# Minibinder design against yeast Ste50

The target was the Ste50 protein of Saccharomyces cerevisiae.

Target sequence: GSHMNNEDFSQWSVDDVITWCISTLEVEETDPLCQRLRENDIVGDLLPELCLQDCQDLCDGDLNKAIKFKILINKMRDSKLEWKD

Starting binder sequence: EDYVERVLRELADALGDPDLVERVKGDPRKLQALRMILAAMRSPAFRESGGPEDFADLARDELGLDAEEFRNNPKAKAVIERAWEEERERAQ

Structure prediction before any mutation:
């Protein structure tokens, strides 16, 4: 398949980011997160630049969603912080 | 004593970074981020989908800590595991 390149998120368009969010966070496209991602043109290259407060703002104040979002971003950026066996 | 400040102080000691506490307390965004992370650890959603390493990832990133130094530090690991276990015990 021609799937978006999960390993190279830096090439993701805003639509790719939104598609990823819908799938991984189990939100609908009408979710405020998806709308705010479009409004702010959050492409894949910008994801690592988002601090936790930015994520909370994008999630319209929803702390649990913001935390999950930031965790998923961090896992894409750095998969080497696995010290639990 | 504030739980957040205790965890931060334990991390500073584990990392050998005596300036960490002052640096974080002087940056309201970092202090608030740590509070948010610790509060989220009580969330059923966080506990279902993550673990102590996810807390470590969030803390490392929000506090500006080096990933390799943090990952390779057993004292820092112990601080995070203790915080995780404390939240598990309180949730019983």
């Amino acid at each position: 398949g021609s799937h978006m390149n999960n390993e190279d998120f830096s090439q993701w368009s805003v639509d790719d980011v939104i598609t990823w969010c819908i799938s991984t966070l189990e939100v609908e496209e009408t979710d405020p997160l998806c709308q705010r991602l479009r409004e702010n043109d959050i492409v894949g290259d910008l994801l690592p630049e988002l601090c936790l407060q930015d994520c909370q703002d994008l999630c319209d104040g929803d702390l649990n969603k913001a935390i999950k979002f930031k965790i998923l971003i961090n896992k894409m950026r750095d998969s080497k912080l696995e010290w639990k066996d | 004593e504030d739980y957040v400040e205790r965890v931060l102080r334990e991390l500073a000691d584990a990392l050998g970074d005596p300036d960490l506490v002052e640096r974080v307390k002087g940056d309201p965004r970092k202090l608030q981020a740590l509070r948010m992370i610790l509060a989220a650890m009580r969330s059923p959603a966080f506990r279902e989908s993550g673990g102590p390493e996810d807390f470590a990832d969030l803390a490392r990133d929000e506090l500006g800590l080096d990933a390799e130094e943090f990952r390779n530090n057993p004292k820092a690991k112990a601080v995070i595991e203790r915080a995780w276990e404390e939240e598990r015990e309180r949730a019983q």

Nothing was measured in the lab: every structure and outcome here was a computed prediction.

## Step 1: I37Y

With I37Y installed, the design was predicted to be an inferior binder. The binder's Ile37, in helix 3, had only grazed the target's Leu52 and Ile67, and the tyrosine variant could not be placed reliably on the target. A large ring with a polar hydroxyl may have been a poor fit beside these aliphatic side chains. Ile37 stayed.

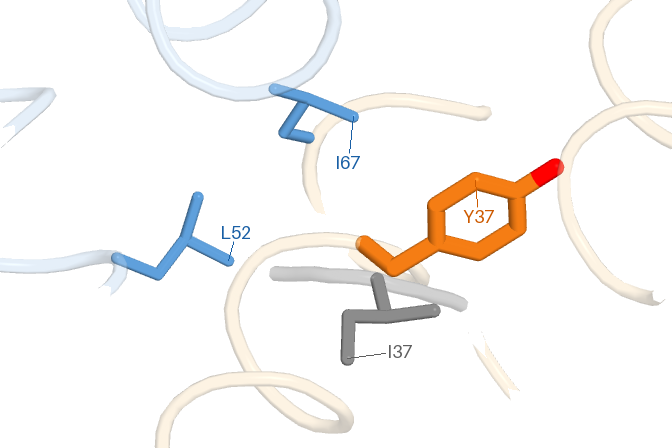
Close-up of I37Y, with the old side chain in gray, the new one in orange and the target's Leu52 and Ile67 in blue. These views use one predicted model apiece and draw its polar contacts as dashes; only those that persist from model to model count as bonds in the text.

## Step 2: D54W

The predicted effect of D54W on binding was unfavorable. In binder helix 5, Asp54 had rested against the target's Ile71 and formed a salt bridge with its Lys75. The variant gave no trustworthy model of the complex. Tryptophan removed the negative charge and added considerable bulk, either of which could have been responsible. Asp54 was kept.

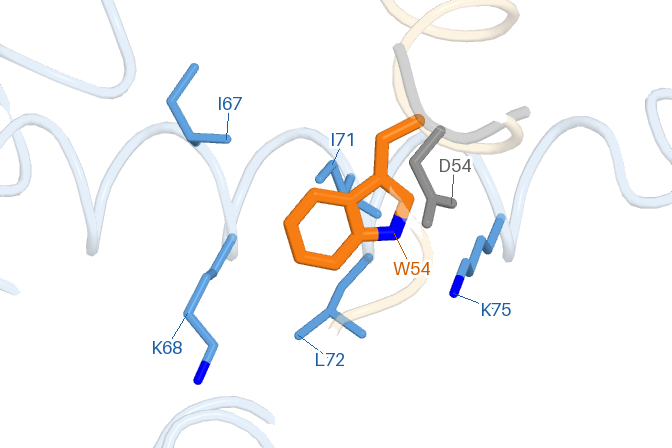
D54W laid onto the earlier design's pose, with target residues Ile67, Lys68, Ile71, Leu72 and Lys75.

## Step 3: E62N

Predicted binding after E62N was worse than that of the best design so far. The binder's Glu62, in helix 5, had lain against the target's Cys51 and Leu52 and hydrogen-bonded to the backbone of that leucine. With asparagine, the binder's placement became uncertain. The shorter, neutral side chain perhaps could not reach the backbone, and the replacement was dropped.

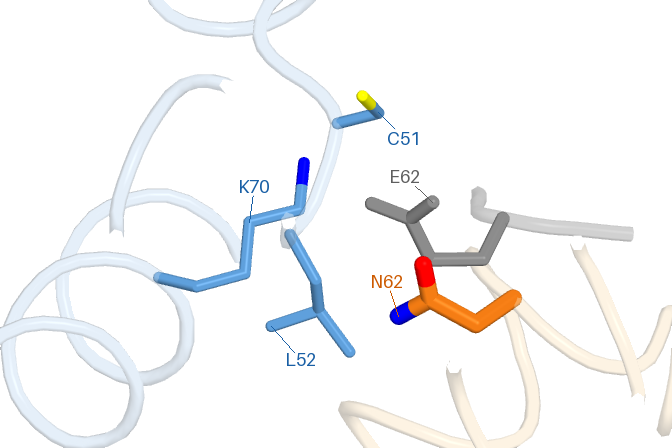
E62N shown with the target's Cys51, Leu52 and Lys70.

## Step 4: M36S + P52D + I80L

In the M36S + P52D + I80L variant, the predicted interaction with the target was weakened. The binder's Met36, in helix 3, had nestled against the target's Leu52, Gln56 and Leu63, while binder residues Pro52 (helix 5) and Ile80 (helix 7) had no consistent contact. No dependable binding arrangement emerged. Losing methionine's long nonpolar side chain was a plausible cause, but the other replacements could have disturbed the fold. None was kept.

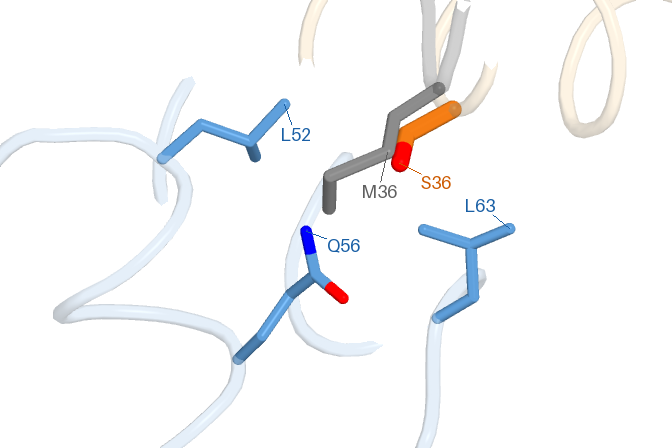
M36S shown with the target's Leu52, Gln56 and Leu63.

## Step 5: D54N

The predicted affinity of the D54N variant came out behind that of the best design so far. As with tryptophan, the model could not settle on a bound position. Asparagine is close to aspartate in size but has no charge, so bulk could not explain both results. Together they suggested that the salt bridge from the binder's Asp54 to the target's Lys75 mattered, and Asp54 stayed.

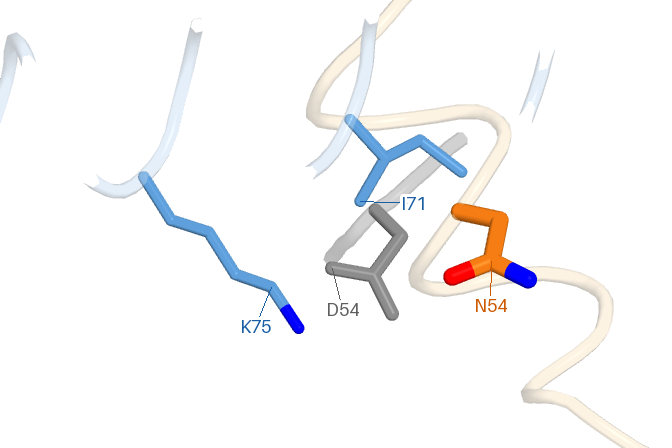
D54N shown with the target's Ile71 and Lys75.

## Step 6: F46L

Carrying F46L, the binder was predicted to bind the target far more readily. In binder helix 4, Phe46 had leaned on the target's Ile67 and Ile71. Leu46 kept Ile67, gave up Ile71 and met the target's Asn64 and Lys68. The smaller, more flexible side chain probably fitted this stretch of target helix better than a rigid ring. This became the best design so far.

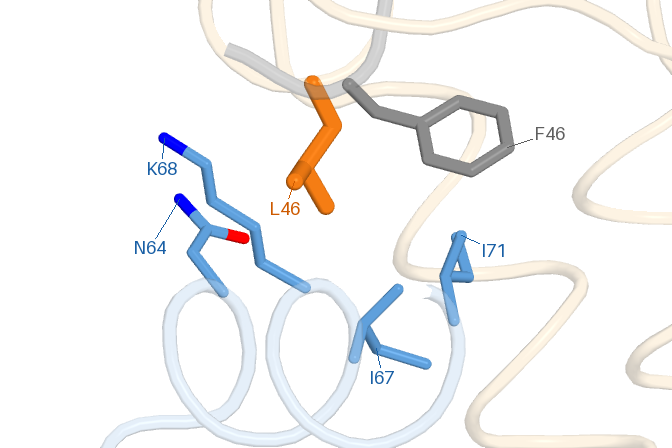
F46L shown with the target's Asn64, Ile67, Lys68 and Ile71.

## Step 7: D57H

With D57H installed, the design was predicted to be a far inferior binder. The binder's Asp57, in helix 5, had only brushed the target's Asn74 and Trp83. His57 lay against the target's Leu81 and hydrogen-bonded to its backbone. However, the binder's Arg71, Asn72 and Lys77 lost their respective contacts with the target's Trp83, Lys84 and Asp85, the last a salt bridge. Histidine may have drawn the target's C-terminal tail into a less favorable position. It was not kept.

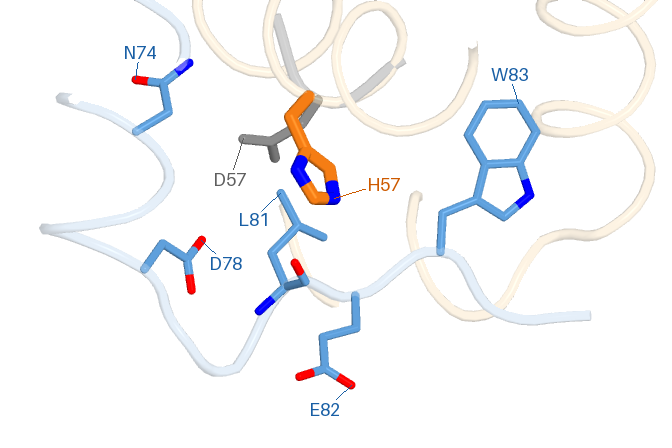
D57H shown with the target's Asn74, Asp78, Leu81, Glu82 and Trp83.

## Step 8: S43T

S43T had essentially no predicted effect on binding. The binder's Ser43, in a loop, had hydrogen-bonded to the target's Asn64, whereas Thr43 made no lasting contact despite retaining a hydroxyl. Elsewhere, the binder's Ser49 gained contact with the target's Lys68, and the binder's Met36 parted from the target's Gln56. The hydrogen bond therefore seemed dispensable or easily offset. Ser43 stayed.

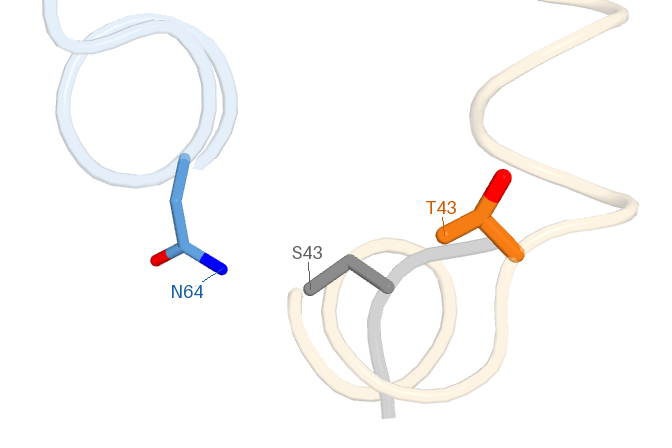
S43T shown with the target's Asn64.

## Step 9: D61E

Predicted binding after D61E was worse than that of the best design so far. Like Asp61, Glu61 in binder helix 5 formed salt bridges with the target's Lys70 and Arg77, and it added a hydrogen bond to the target's Asn74. Meanwhile, the binder's Ser43, Arg60 and Arg71 lost their respective links to the target's Asn64, Asp78 and Trp83. Maintaining the salt bridges with a longer side chain may have shifted the binder. The replacement was dropped.

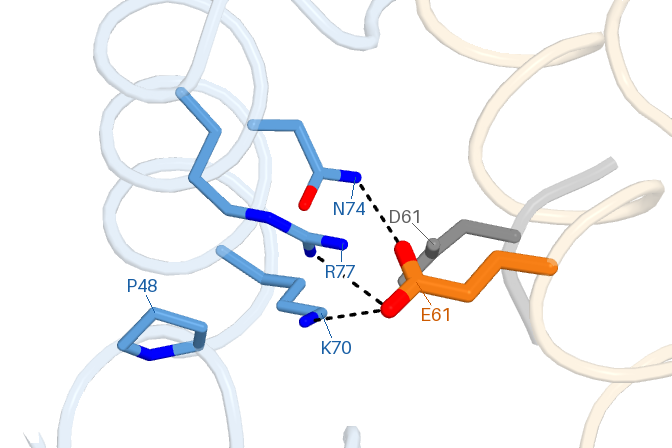
D61E shown with the target's Pro48, Lys70, Asn74 and Arg77.

## Step 10: L46I

In the L46I variant, the predicted interaction was weakened. The binder's Ile46 touched the same target residues as Leu46 (Asn64, Ile67 and Lys68), although the binder's Arg71 and Asn72 came away from the target's Trp83 and Lys84. The local contacts did not explain the result. Isoleucine branches nearer the backbone and favors helices less, which may have mattered in helix 4. Leu46 was kept.

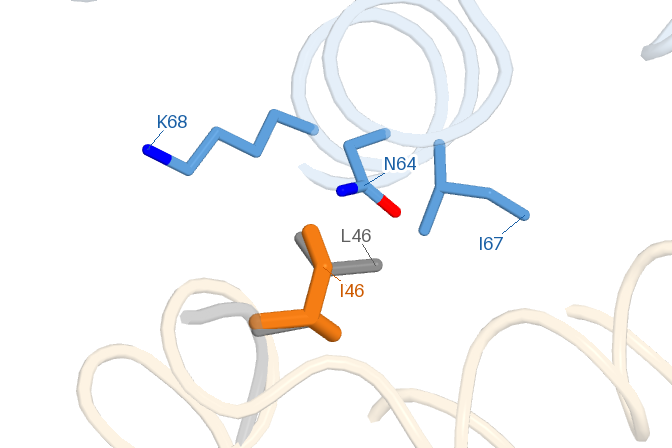
L46I shown with the target's Asn64, Ile67 and Lys68.

## Step 11: A33G + L58F

The predicted affinity of A33G + L58F came out far behind that of the best design so far. In binder helix 3, Gly33 skimmed the target's Leu52 just as alanine had. In helix 5, Phe58 kept leucine's contacts with the target's Ile67, Lys70 and Ile71. The binder's Met36 gained the target's Gln53, but the salt bridge from binder Asp54 to target Lys75 disappeared, as did the tail contacts of the binder's Arg71 and Asn72. The ring may have crowded the interface, or glycine may have loosened its helix. Neither was kept.

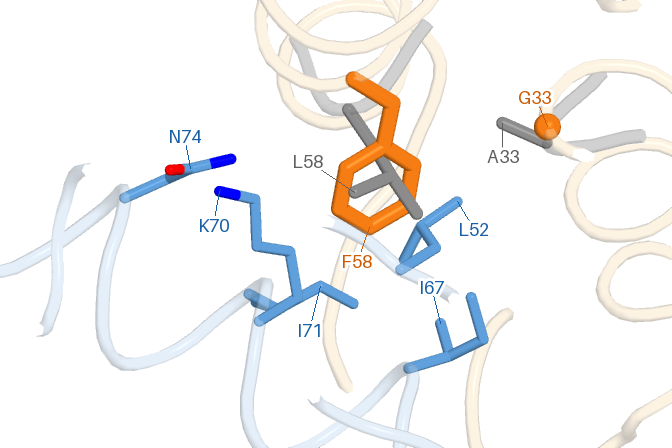
A33G + L58F shown with the target's Leu52, Ile67, Lys70, Ile71 and Asn74.

## Step 12: R60Y

Carrying R60Y, the binder was predicted to bind less readily. Arg60, in binder helix 5, had formed a salt bridge with the target's Asp78 while sitting near the like-charged target Arg77. Tyr60 made no persistent contact, and the binder's Asn72 lost the target's Lys84. Relieving the repulsion apparently did not make up for the lost contacts, so Arg60 stayed.

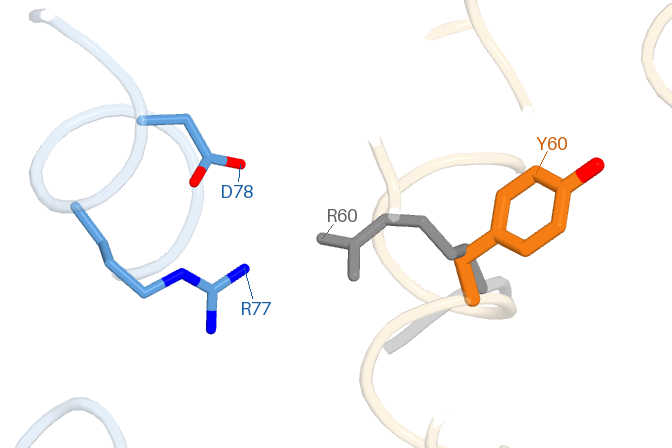
R60Y shown with the target's Arg77 and Asp78.

## Step 13: G50F

With G50F installed, the design was predicted to be a superior binder. Gly50, in a binder loop, had no regular target contact. Phe50 spread across the target's Lys68, Ile71, Leu72 and Lys75, probably burying a patch of aliphatic side chains and nonpolar lysine stems. The gain came even though the binder's Arg71 and Asn72 lost the target's Leu81, Trp83 and Lys84, suggesting those tail contacts were not essential. G50F was carried forward.

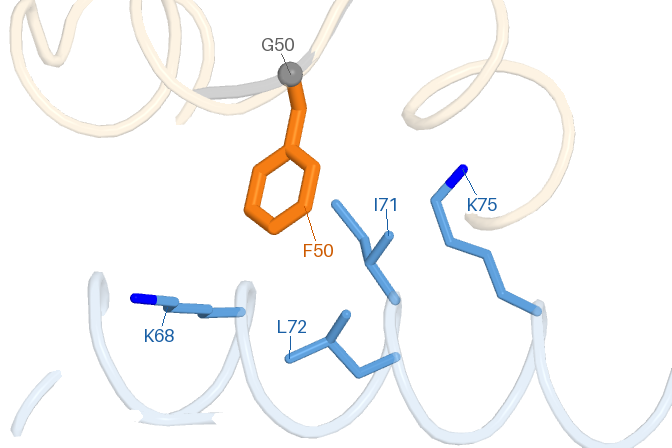
G50F shown with the target's Lys68, Ile71, Leu72 and Lys75.

## Step 14: A40G + D61Q

The predicted effect of A40G + D61Q was favorable. In binder helix 3, Ala40 had sat against the target's Ile67, while Gly40 only grazed the target's Leu63 and Ile67. The binder's Gln61 traded aspartate's salt bridges with the target's Lys70 and Arg77 for a hydrogen bond to its Asn74, and the binder's Leu58 lost the target's Ile67. Glutamate had made that hydrogen bond too and fared worse, so the bond alone was an unlikely explanation. Neutral glutamine or the room left by glycine may have eased the fit. Both were carried forward, with the credit unresolved.

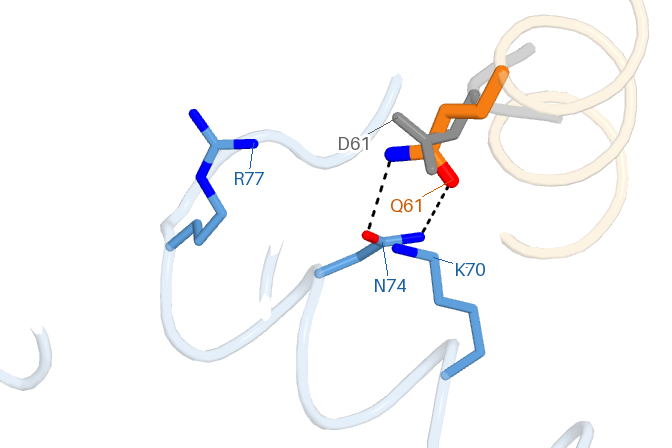
D61Q shown with the target's Lys70, Asn74 and Arg77.

## Step 15: A56P + F70W

Predicted binding after A56P + F70W was worse than that of the best design so far. The binder's Ala56, in helix 5, had touched the target's Trp83, and proline did not. Binder position 70, in helix 6, had no stable target contact with either ring. The binder's Arg60 also came near the like-charged target Arg77. Proline may have distorted its helix, or tryptophan the binder's core. Both were dropped.

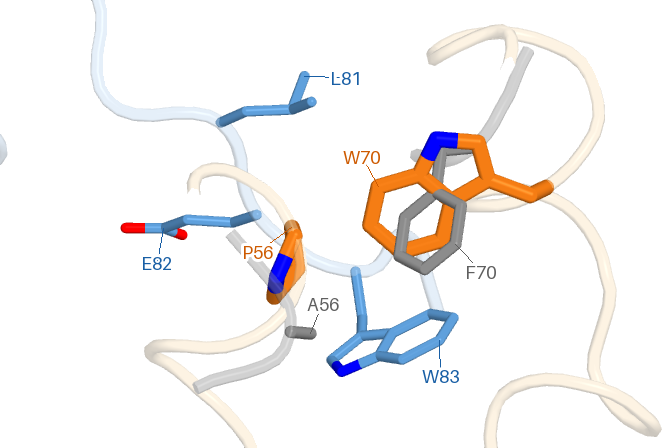
A56P + F70W shown with the target's Leu81, Glu82 and Trp83.

## Step 16: L58K + F70I + I80F

In the L58K + F70I + I80F variant, the predicted interaction was greatly weakened. The binder's Leu58 had rested on the target's Lys70 and Ile71, and the binder's Ile80 on the target's Trp83, while binder Phe70 had no regular contact. The variant yielded no reliable complex. Putting a positive charge against a nonpolar surface beside a target lysine was a likely cause, though the other replacements may have upset the fold. None was kept.

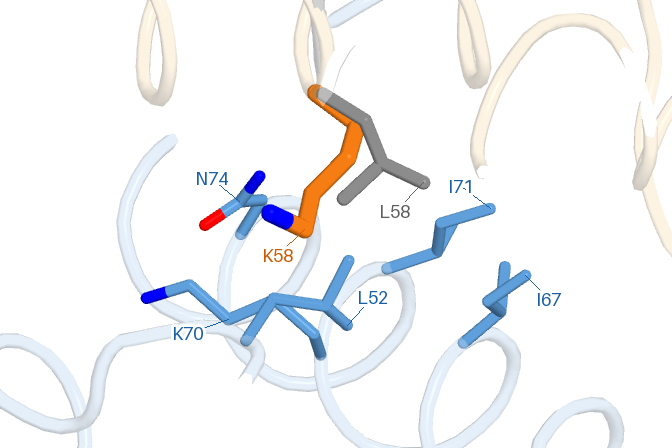
L58K shown with the target's Leu52, Ile67, Lys70, Ile71 and Asn74.

## Step 17: A45E + S49L + D57E

The predicted affinity of A45E + S49L + D57E came out ahead of that of the best design so far. In binder helix 4, Ala45 and Ser49 had no consistent contacts, whereas Glu45 formed a salt bridge with the target's Lys68 and Leu49 lay against the same lysine. The binder's Asp57 had touched the target's Leu81, but Glu57 only brushed the target's Asn74. The binder's Glu62 lost the target's Cys51. Engaging both the charged tip and nonpolar stem of that lysine plausibly helped, though no replacement was tested alone. All were carried forward.

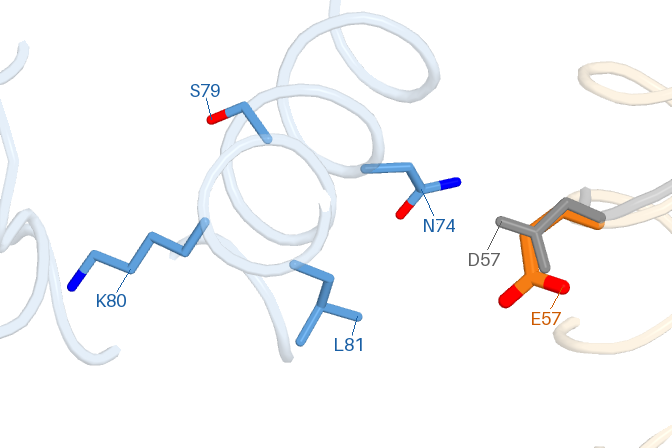
D57E shown with the target's Asn74, Ser79, Lys80 and Leu81.

## Step 18: L49Y

Carrying L49Y, the binder was predicted to bind about as before. Its Tyr49 made only glancing contact with the target's Lys68, and its Glu45 lost the salt bridge to that lysine. The contacts did not explain the unchanged outcome, which cautioned against crediting that salt bridge for the previous gain. Leu49 stayed.

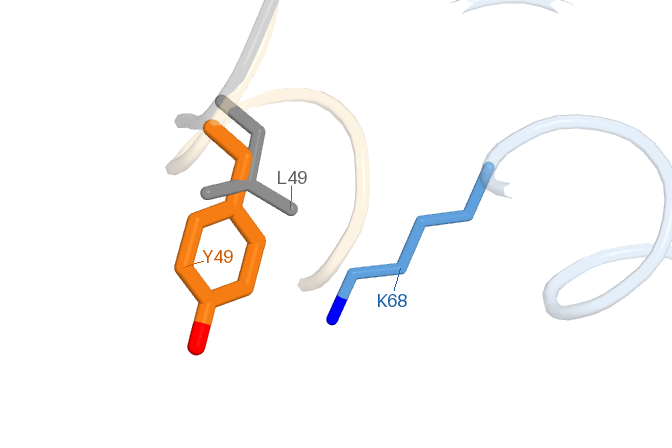
L49Y shown with the target's Lys68.

## Final design

The best design overall came from step 17 and carried A40G + A45E + F46L + S49L + G50F + D57E + D61Q. It had a confidently modelled interface and was predicted to bind far better than the starting design.

Final binder sequence: EDYVERVLRELADALGDPDLVERVKGDPRKLQALRMILAGMRSPELRELFGPEDFAELARQELGLDAEEFRNNPKAKAVIERAWEEERERAQ

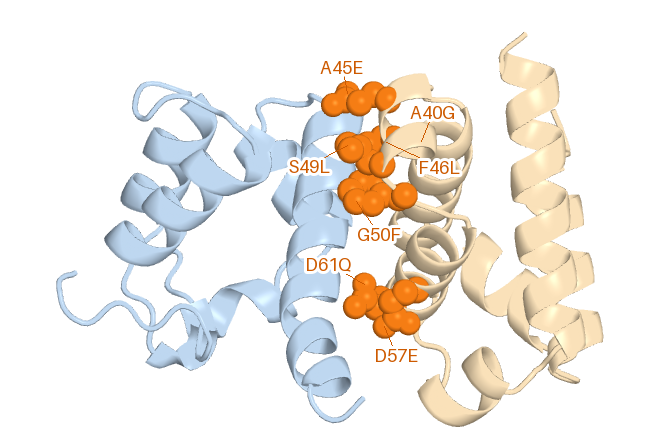
The whole final complex, with the target in pale blue, the binder in pale orange and side chains that differ from the start as orange spheres.

## What the target wants from a binder

The predictions favored nonpolar coverage of the target helix running from Leu63 to Lys75. The clearest gains came from leucine at binder position 46, preferred over both phenylalanine and isoleucine, and phenylalanine at position 50. The binder's Phe55 and Leu58 also covered this helix, while its Met36 and Ile37 met the target's Leu52.

Among polar residues, the predictions favored the binder's Asp54 opposite the target's Lys75, and the binder's Glu62 at the backbone of the target's Leu52. The binder's Gln61, Glu45 and Leu49 also made contacts in the final interface, but arrived only in combined replacements.

The predictions argued against neutralizing binder position 54, shortening 62 to asparagine, or placing tyrosine at 37 or 60, histidine at 57 or glutamate at 61. Serine at 36, proline at 56 and phenylalanine or lysine at 58 were suspect, but never tested alone. A new hydrogen bond did not by itself mean better predicted binding.